The target is a bacterial VOC domain-containing protein.

Target sequence: MIESIGQVMLYVNDVSQAVTFWQEQVGFKRVVALPQQNGAYLISPKLDSEVSFVLHDKQKVAQLDPTAVLATPAILFSTKDLAKTWQKLKDNGVKVSPITQMGPLKVFNFCDLEENYFAVQEIQ

Starting antibody Fv, with heavy (HC) and light (LC) chains each numbered sequentially: VH: QVQLVQSGAEVKKPGASVKVSCKASGYNFTLYFINWVRQAPGQGLEWMGDIGPSGGYTQYDKKFQGRVTMTRDTSISTAYMELSRLRSDDTAVYYCARVYGEAFLLESLDVWGQGTTVTVSS VL: DIQMTQSPSFLSASVGDRVTITCRASQGILGFLAWYQQKPEKAPKRLIYAASKLQSGVPSRFSGSGSGTEFTLTISSLQPEDFATYYCQQTYDSPWTFGQGTKLEIK

Computed backbone of the complex, before any changes:
């Protein structure tokens, strides 16, 4: 039986710059080089996060498989303190939207240095 | 086929109210916000407000606050916009349009109703 | 409220021309911009979302670009069916304001 979601692939033009963005500006704690995977990096918010992202070089993947779907999937992050998270990202130079009420949820968006967008919701 | 079908044209006197309906088909109504946009004759588009996919969450442009009420009935996949204390400058075509409510990523008005003409004449 | 200003308000062009319509926001809106086409007596139709992403079924001659406060809609080779009014809209902060529109007519 499937036990969990393990990894989500993110395809970027500049892996080194993306690692710095997620680690330094967003504050991801886990960063692991995967040299056997064409210079990919495994990243996650916490050292013990169940789900990780793998940052892949978009150009290298396209060369290996020209039919690969490289677009960023829709990702909704969760936090227990949306206002604090929003302020921290903004202070670190991350482009953020206003916090808005989207139905029953409070959310905001942010983007990476390549204009890929993500959302963050507040949970208890 | 995804479709929003609105109620027919209305002629009203100043001071009256109008309630426009917007019936959705061909998609899961509970995954989408319904927005209302109006267009006065020869003029541009003016956002009025929206109502959330599954709850009573609404937001209105302050220009309409106190005069507009947006509601929905999920059992018949229908949204409503009611505008009260009508004035001659409320004469416009009123559109409903949907916005995807699950991904929260740069969403906008992807499917529009055909429009409902409301004429307010003295 | 965020004001959206389109230019030009009116444009006359010939079939085959490259047409550029601009939209300026009164403050930064990141990429929270959509473009709509409206033909007479018809509801608007979304062309572009997220500033630059083409709606499925829209011809590739349409493209959008920009971020922050300055955005453009480009039609690379104008076709007869492209004569319409074009609107930008920001979806960054409520109310979700539209530009005043650009009417594109045949020369």
């Amino acid at each position: 039986m499937i036990e969990s979601i393990g990894q989500v692939m993110l395809y970027v033009n500049d892996v080194s710059q993306a690692v710095t963005f997620w680690q330094e500006q967003v504050g991801f704690k886990r960063v692991v080089a995967l040299p056997q995977q064409n210079g990919a990096y495994l990243i996650s918010p916490k050292l013990d996060s169940e789900v990780s992202f793998v940052l892949h070089d978009k150009q290298k993947v396209a060369q290996l498989d020209p039919t690969a779907v490289l677009a960023t999937p829709a990702i909704l992050f969760s936090t227990k303190d949306l206002a604090k998270t929003w302020q921290k990202l903004k202070d670190n130079g991350v482009k953020v939207s206003p916090i808005t009420q989207m139905g029953p949820l409070k959310v905001f968006n942010f983007c990476d240095l390549e204009e890929n967008y993500f959302a963050v919701q507040e949970i208890q | 086929q995804v479709q929003l079908v609105q109620s027919g044209a209305e002629v009203k006197k100043p001071g009256a109210s109008v309630k426009v309906s917007c019936k959705a088909s061909g998609y899961n109504f509970t995954l989408y916000f319904i927005n209302w946009v109006r267009q006065a004759p020869g003029q541009g588009l003016e956002w009025m407000g929206d109502i959330g996919p599954s709850g009573g969450y609404t937001q209105y442009d302050k220009k309409f606050q106190g005069r507009v009420t947006m509601t929905r009935d999920t059992s018949i996949s229908t949204a409503y916009m009611e505008l009260s204390r009508l004035r001659s400058d409320d004469t416009a075509v009123y559109y409903c349009a949907r916005v995807y409510g699950e991904a929260f990523l740069l969403e906008s008005l992807d499917v529009w109703g055909q429009g409902t003409t409301v004429t307010v004449s003295s | 409220d965020i004001q959206m200003t389109q230019s030009p308000s009116f444009l006359s062009a010939s079939v085959g021309d490259r047409v550029t319509i601009t939209c300026r926001a009164s403050q930064g809106i990141l990429g929270f911009l959509a473009w709509y086409q409206q033909k007479p007596e018809k509801a608007p139709k979304r062309l572009i979302y997220a500033a630059s992403k083409l709606q499925s079924g829209v011809p590739s001659r349409f493209s959008g670009s920009g971020s922050g406060t300055e955005f453009t809609l480009t039609i690379s080779s104008l076709q007869p069916e492209d004569f319409a009014t074009y609107y930008c809209q920001q979806t960054y902060d409520s109310p979700w304001t539209f530009g005043q529109g650009t009417k594109l007519e045949i020369k």

All structures and changes in binding described here are computed predictions rather than measurements.

The replacement HC A103I, within CDR-H3, has a neutral influence on predicted binding. HC Ala103 only grazes target Ala74 and Ala119, whereas isoleucine rests properly against Ala74. The larger side chain fits but appears to add little, and the starting design remains the running best.

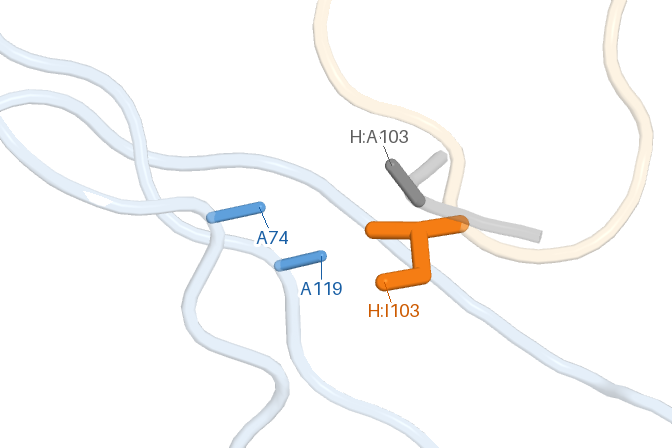
HC A103I beside target Ala74 and Ala119, with the old side chain in gray, the new one in orange and the target residues in blue. The close-ups each come from a single predicted structure, whose polar contacts are dashed; some don't hold up in repeat predictions, and the text doesn't count them.

Given LC L30K in CDR-L1, predicted binding drops sharply. LC Leu30 lies against target Lys95, Val96 and Tyr117, but with lysine the binder cannot be placed reliably. A positive charge is probably ill suited to a largely nonpolar patch next to a target lysine. Leucine is retained.

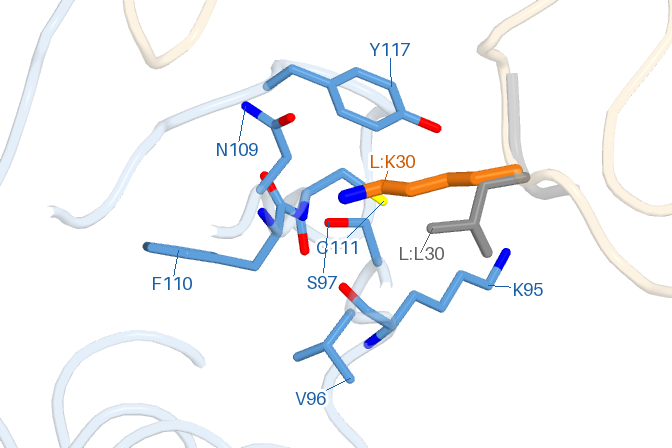
LC L30K, overlaid on the earlier pose, with target Lys95, Val96 and Tyr117 among its neighbors.

With LC L30G in place, the binder is expected to bind far worse. No dependable complex emerges, so the cause must be inferred. Glycine adds no charge, but it removes the side chain that covers target Lys95, Val96 and Tyr117 and may also loosen the loop. The running best is unchanged.

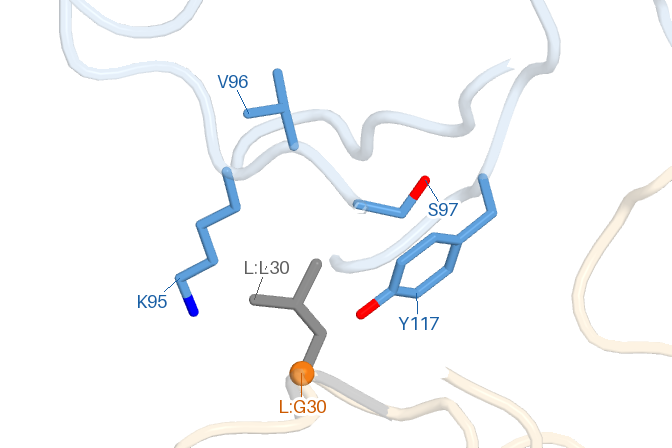
LC L30G near target Lys95, Val96, Ser97 and Tyr117.

The replacement LC L30N greatly lowers predicted affinity and is set aside. The binding geometry is again uncertain. Asparagine resembles leucine in size and branching but ends in a polar amide, which suggests that the patch around target Val96 and Tyr117 needs hydrophobic character as well as bulk.

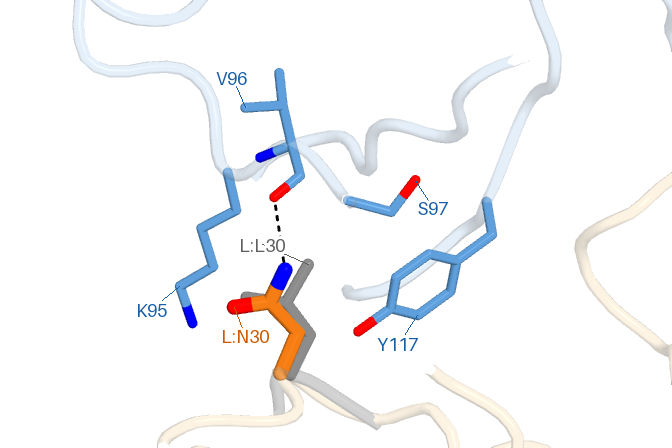
LC L30N near target Lys95, Val96, Ser97 and Tyr117.

As for HC Y57H in CDR-H2, the binder is predicted to bind about as well as before. HC Tyr57 lies on the target loop at Gly103 and Pro104, and the smaller histidine ring keeps only the Gly103 contact. The contact with proline therefore seems dispensable here. With nothing gained, tyrosine stays.

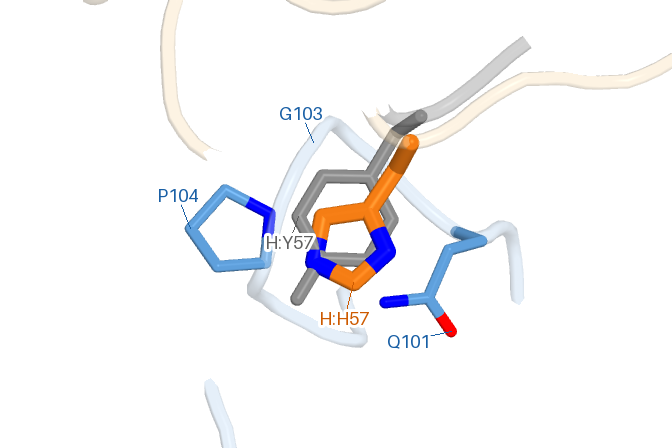
HC Y57H beside target Gln101, Gly103 and Pro104.

Together, HC L106K, LC L30M and LC Y92F have a neutral influence on computed binding. In CDR-H3, HC Lys106 meets target Tyr117 as leucine does. LC Met30 keeps the partners of leucine and also reaches target Ser97, Phe110 and Cys111, consistent with a flexible hydrophobic chain suiting this patch. In CDR-L3, LC Phe92 stays on target Ser97 and Pro98 but lacks the tyrosine's hydrogen bond to the Val96 backbone. HC Phe104 meanwhile trades target Met102, Leu105 and Val107 for Ala74 and Ala119. Gains and losses may cancel, and none of the replacements is carried forward.

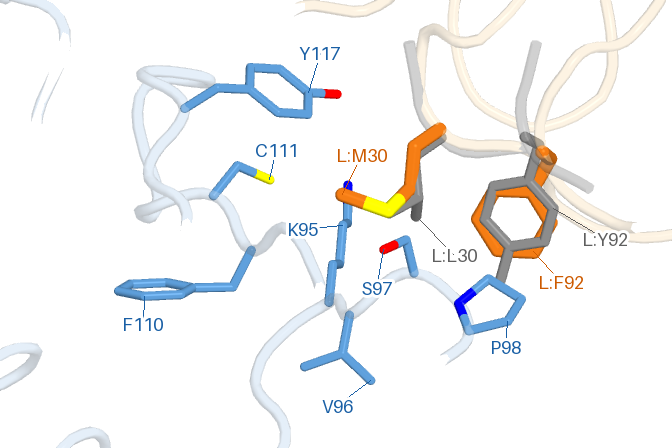
LC L30M and LC Y92F with target Lys95 to Pro98, Phe110, Cys111 and Tyr117.

Given HC L105T, HC L106M and LC L30I, predicted binding falls steeply. All three original leucines touch target Tyr117, and HC Leu105 also contacts target Ala74, Phe118 and Ala119. The design yields no trustworthy arrangement. Threonine may be too small and polar, or the branching of isoleucine may fit poorly, but the effects cannot be separated. The leucines remain.

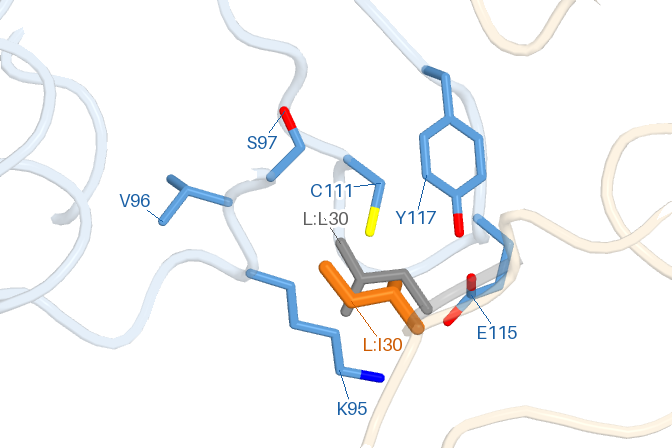
LC L30I with nearby target residues including Lys95, Val96 and Tyr117.

With HC F104I in CDR-H3, the binder is expected to bind much the same. HC Phe104 contacts target Leu76, Met102, Leu105 and Val107, and its backbone hydrogen-bonds to target Asn109. Isoleucine touches only target Ala74, which HC Leu105 in turn releases. The contacts do not explain why so large a loss is tolerated. The running best keeps phenylalanine.

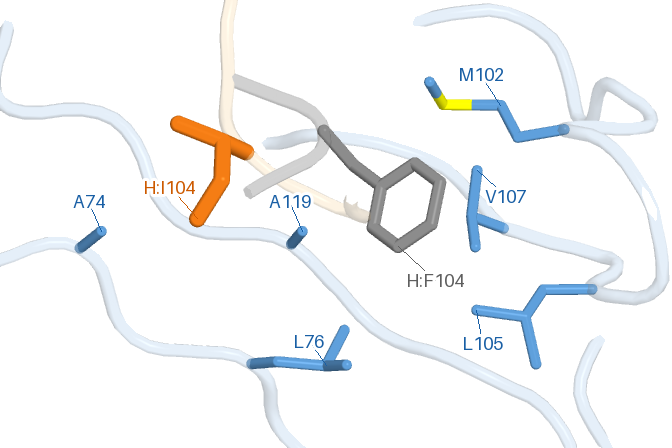
HC F104I among target Ala74, Leu76, Met102, Leu105, Val107 and Ala119.

The replacement LC L30D lowers computed affinity severely and is discarded. The complex is too uncertain to assign new contacts. A carboxylate in place of leucine would have to shed water to lie against target Val96 and Tyr117, a cost that nearby target Lys95 apparently cannot offset.

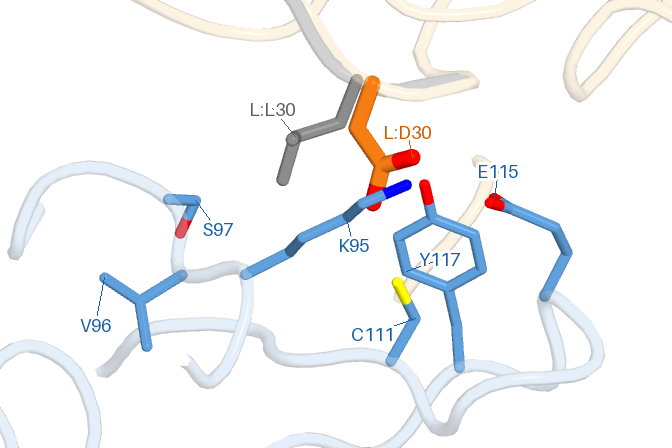
LC L30D, overlaid on the earlier pose, near target Lys95, Val96, Glu115 and Tyr117.

As for HC F33Y, LC G31M and LC Y92E, the binder ends up with far worse predicted binding. In the running best, HC Phe33 of CDR-H1 rests on target Met102 and Gly103, the LC Gly31 backbone hydrogen-bonds to target Tyr117, and LC Tyr92 engages target Val96 to Pro98. The new design has no reliable placement. Exchanging a ring for a charged glutamate, or crowding CDR-L1 with methionine, could be responsible, but no replacement is isolated and none is kept.

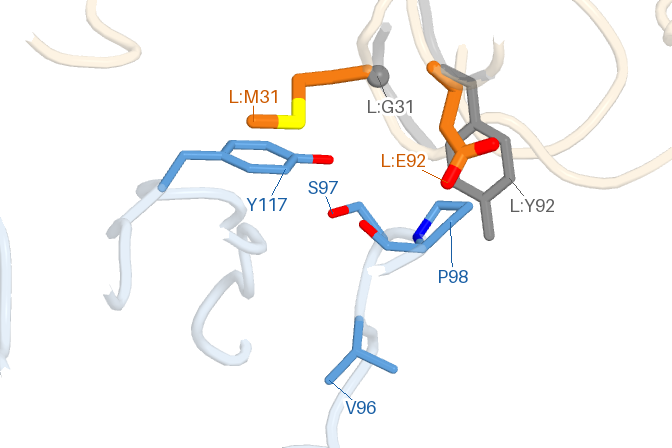
LC Y92E and LC G31M, overlaid on the earlier pose, with target Val96, Ser97, Pro98 and Tyr117.

The combination of HC F104Y, HC L105I and HC S108T, all within CDR-H3, strongly disfavors predicted binding. HC Phe104 and HC Leu105 normally cover hydrophobic residues on the target's strands, while HC Ser108 has no lasting contact. An added hydroxyl and two β-branched residues might disturb the loop's fit, but without a credible complex this remains conjecture. The starting design is still the running best.

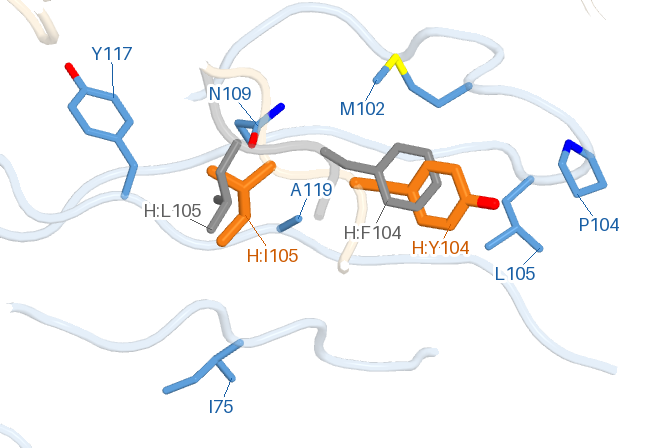
HC F104Y and HC L105I with target residues including Met102, Leu105, Asn109 and Tyr117.

Given LC G31A in CDR-L1, predicted binding rises. Alanine preserves the backbone hydrogen bond to target Tyr117 and also packs against that residue. A methyl group seems small enough to add contact without displacing the backbone, and it may restrain the loop more than glycine does. This design becomes the running best.

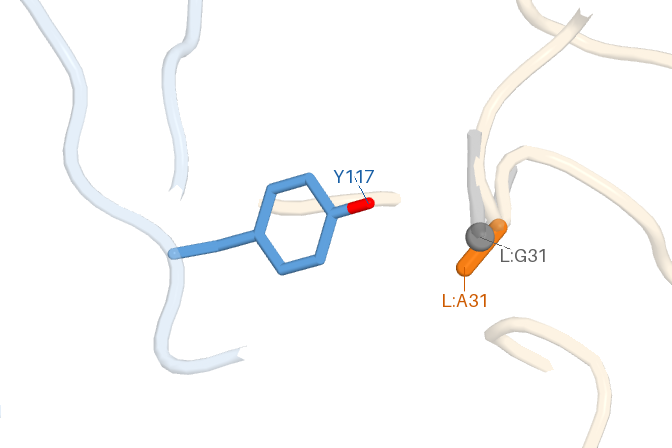
LC G31A beside target Tyr117.

With LC L30K, LC A31S and LC Y92F in place, the binder is expected to bind far worse than the running best. The original residues engage target Lys95 to Pro98 and Tyr117, and their successors cannot be positioned with confidence. LC L30K is the likeliest cause because it is damaging alone, although the polar serine and the lost tyrosine hydroxyl may contribute. All three are dropped.

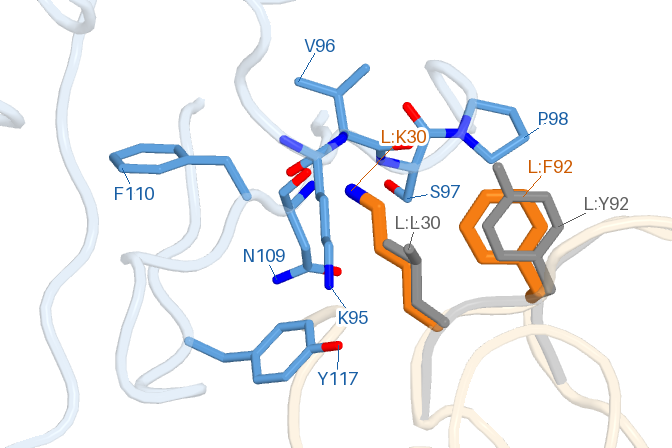
LC L30K and LC Y92F, overlaid on the earlier pose, near target Lys95 to Pro98 and Tyr117.

The replacement LC S94F in CDR-L3 raises predicted affinity. Serine makes no persistent contact, whereas phenylalanine reaches target Thr100 and Met102. LC Phe32 also gains contact with target Tyr117 relative to the running best. The new ring plausibly helps by covering nonpolar strand surface beyond the reach of serine, and it is carried forward with LC G31A.

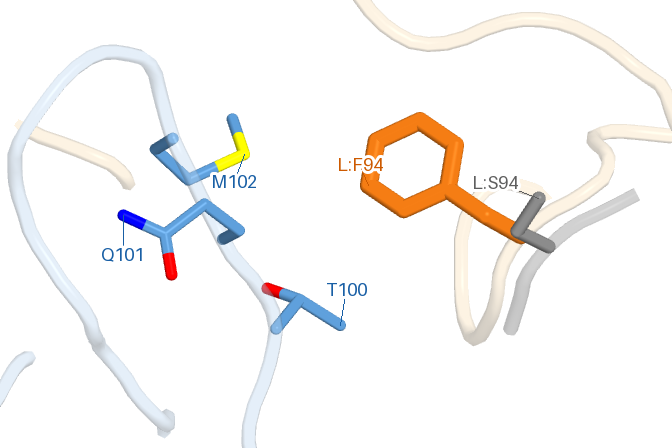
LC S94F beside target Thr100, Gln101 and Met102.

As for HC L105I alone, the binder is computed to bind about as well as before. Isoleucine keeps the contacts of leucine with target Ala74, Tyr117, Phe118 and Ala119. The HC Leu106 backbone gains a hydrogen bond to target Asn109, while LC Phe32 loses target Tyr117. Either isomer seems acceptable, so this replacement by itself is unlikely to explain the earlier drop alongside HC F104Y and HC S108T. The running best is unchanged.

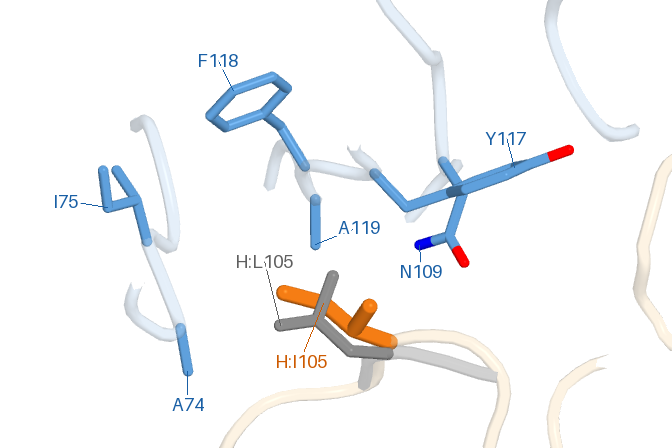
HC L105I with target Ala74, Ile75, Asn109 and Tyr117 to Ala119.

Together, HC F33K, HC L105I and LC D93N favor predicted binding. HC Lys33 gives up the ring's contacts with target Met102 and Gly103 and only brushes Thr100. HC Ile105 keeps the partners of leucine, and LC Asn93 rests on target Pro98 as aspartate does, but without the charge. Elsewhere, HC Tyr57 shifts from target Pro104 to Gln101, HC Ala103 settles on target Ala74, and the HC Leu106 backbone bonds to target Asn109. LC Phe32 loses target Tyr117, and LC Phe94 loses target Met102. Since HC L105I is neutral alone, the gain probably involves at least one of the other replacements, though the contacts offer no clear cause. All three enter the running best.

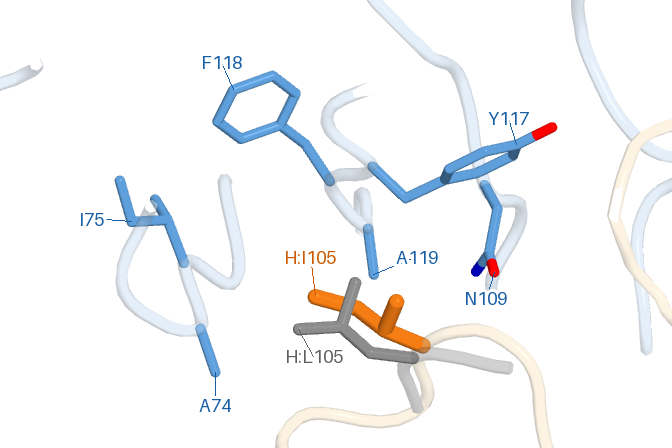
HC L105I in the combined design, with target Ala74, Ile75, Asn109 and Tyr117 to Ala119.

Given HC G52F in CDR-H2, predicted binding rises. Glycine has no stable contact, while phenylalanine lies against target Met102 and Leu105. Its neighbors converge on the same patch: HC Lys33 meets target Leu105, and HC Asp50 and HC Tyr57 meet target Met102. In exchange, HC Tyr57 leaves target Gln101 and HC Phe104 leaves target Met102. The ring probably fills a gap over two hydrophobic side chains, and the replacement is kept.

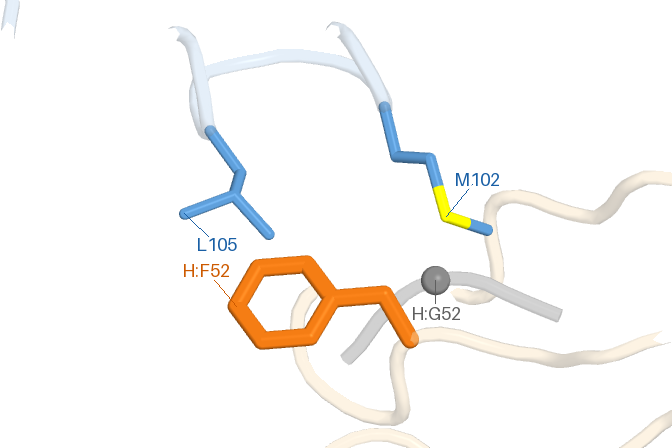
HC G52F beside target Met102 and Leu105.

This design is the best overall, with far better predicted binding than the start. It carries HC F33K, G52F and L105I together with LC G31A, D93N and S94F.

Final sequence: VH: QVQLVQSGAEVKKPGASVKVSCKASGYNFTLYKINWVRQAPGQGLEWMGDIFPSGGYTQYDKKFQGRVTMTRDTSISTAYMELSRLRSDDTAVYYCARVYGEAFILESLDVWGQGTTVTVSS VL: DIQMTQSPSFLSASVGDRVTITCRASQGILAFLAWYQQKPEKAPKRLIYAASKLQSGVPSRFSGSGSGTEFTLTISSLQPEDFATYYCQQTYNFPWTFGQGTKLEIK

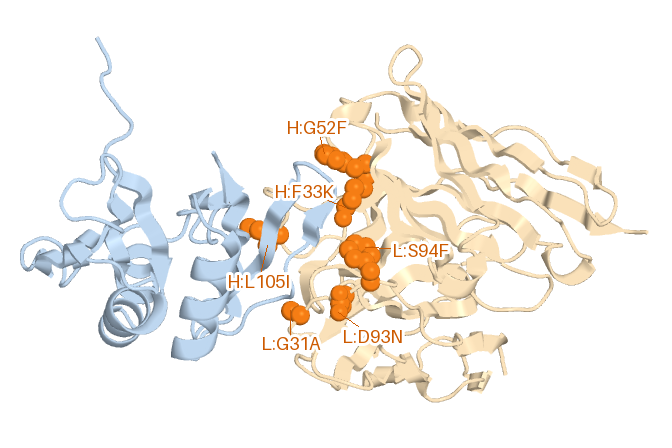
The whole final complex, with the target in pale blue, the binder in pale orange and the side chains that differ from the start as orange spheres.

The predictions favor a binder that covers two largely hydrophobic regions of this target. Around target Tyr117, they favor leucine at LC 30, a small alanine at LC 31 and leucine or isoleucine at HC 105, with methionine at LC 30 tolerated in one combination. Around target Met102, Leu105 and Val107, they favor an aromatic ring at HC 52, accompanied by HC Tyr57 and HC Phe104, which tolerate histidine and isoleucine respectively. Backbone hydrogen bonds link LC Ala31 to target Tyr117, and HC Phe104 and HC Leu106 to target Asn109, while the rings of LC Phe32 and LC Tyr92 cover the target loop around Ser97. Phenylalanine at LC 94 is also favored, although it has no steady contact in the final complex, and HC Lys33 and LC Asn93 are supported only as part of a combination.

The clearest choices to avoid are charged or polar residues, or glycine, at LC 30. Several simultaneous replacements among the residues that already grip the target are also risky. The single replacements that improve predicted binding all add nonpolar surface where the binder has only glycine or serine.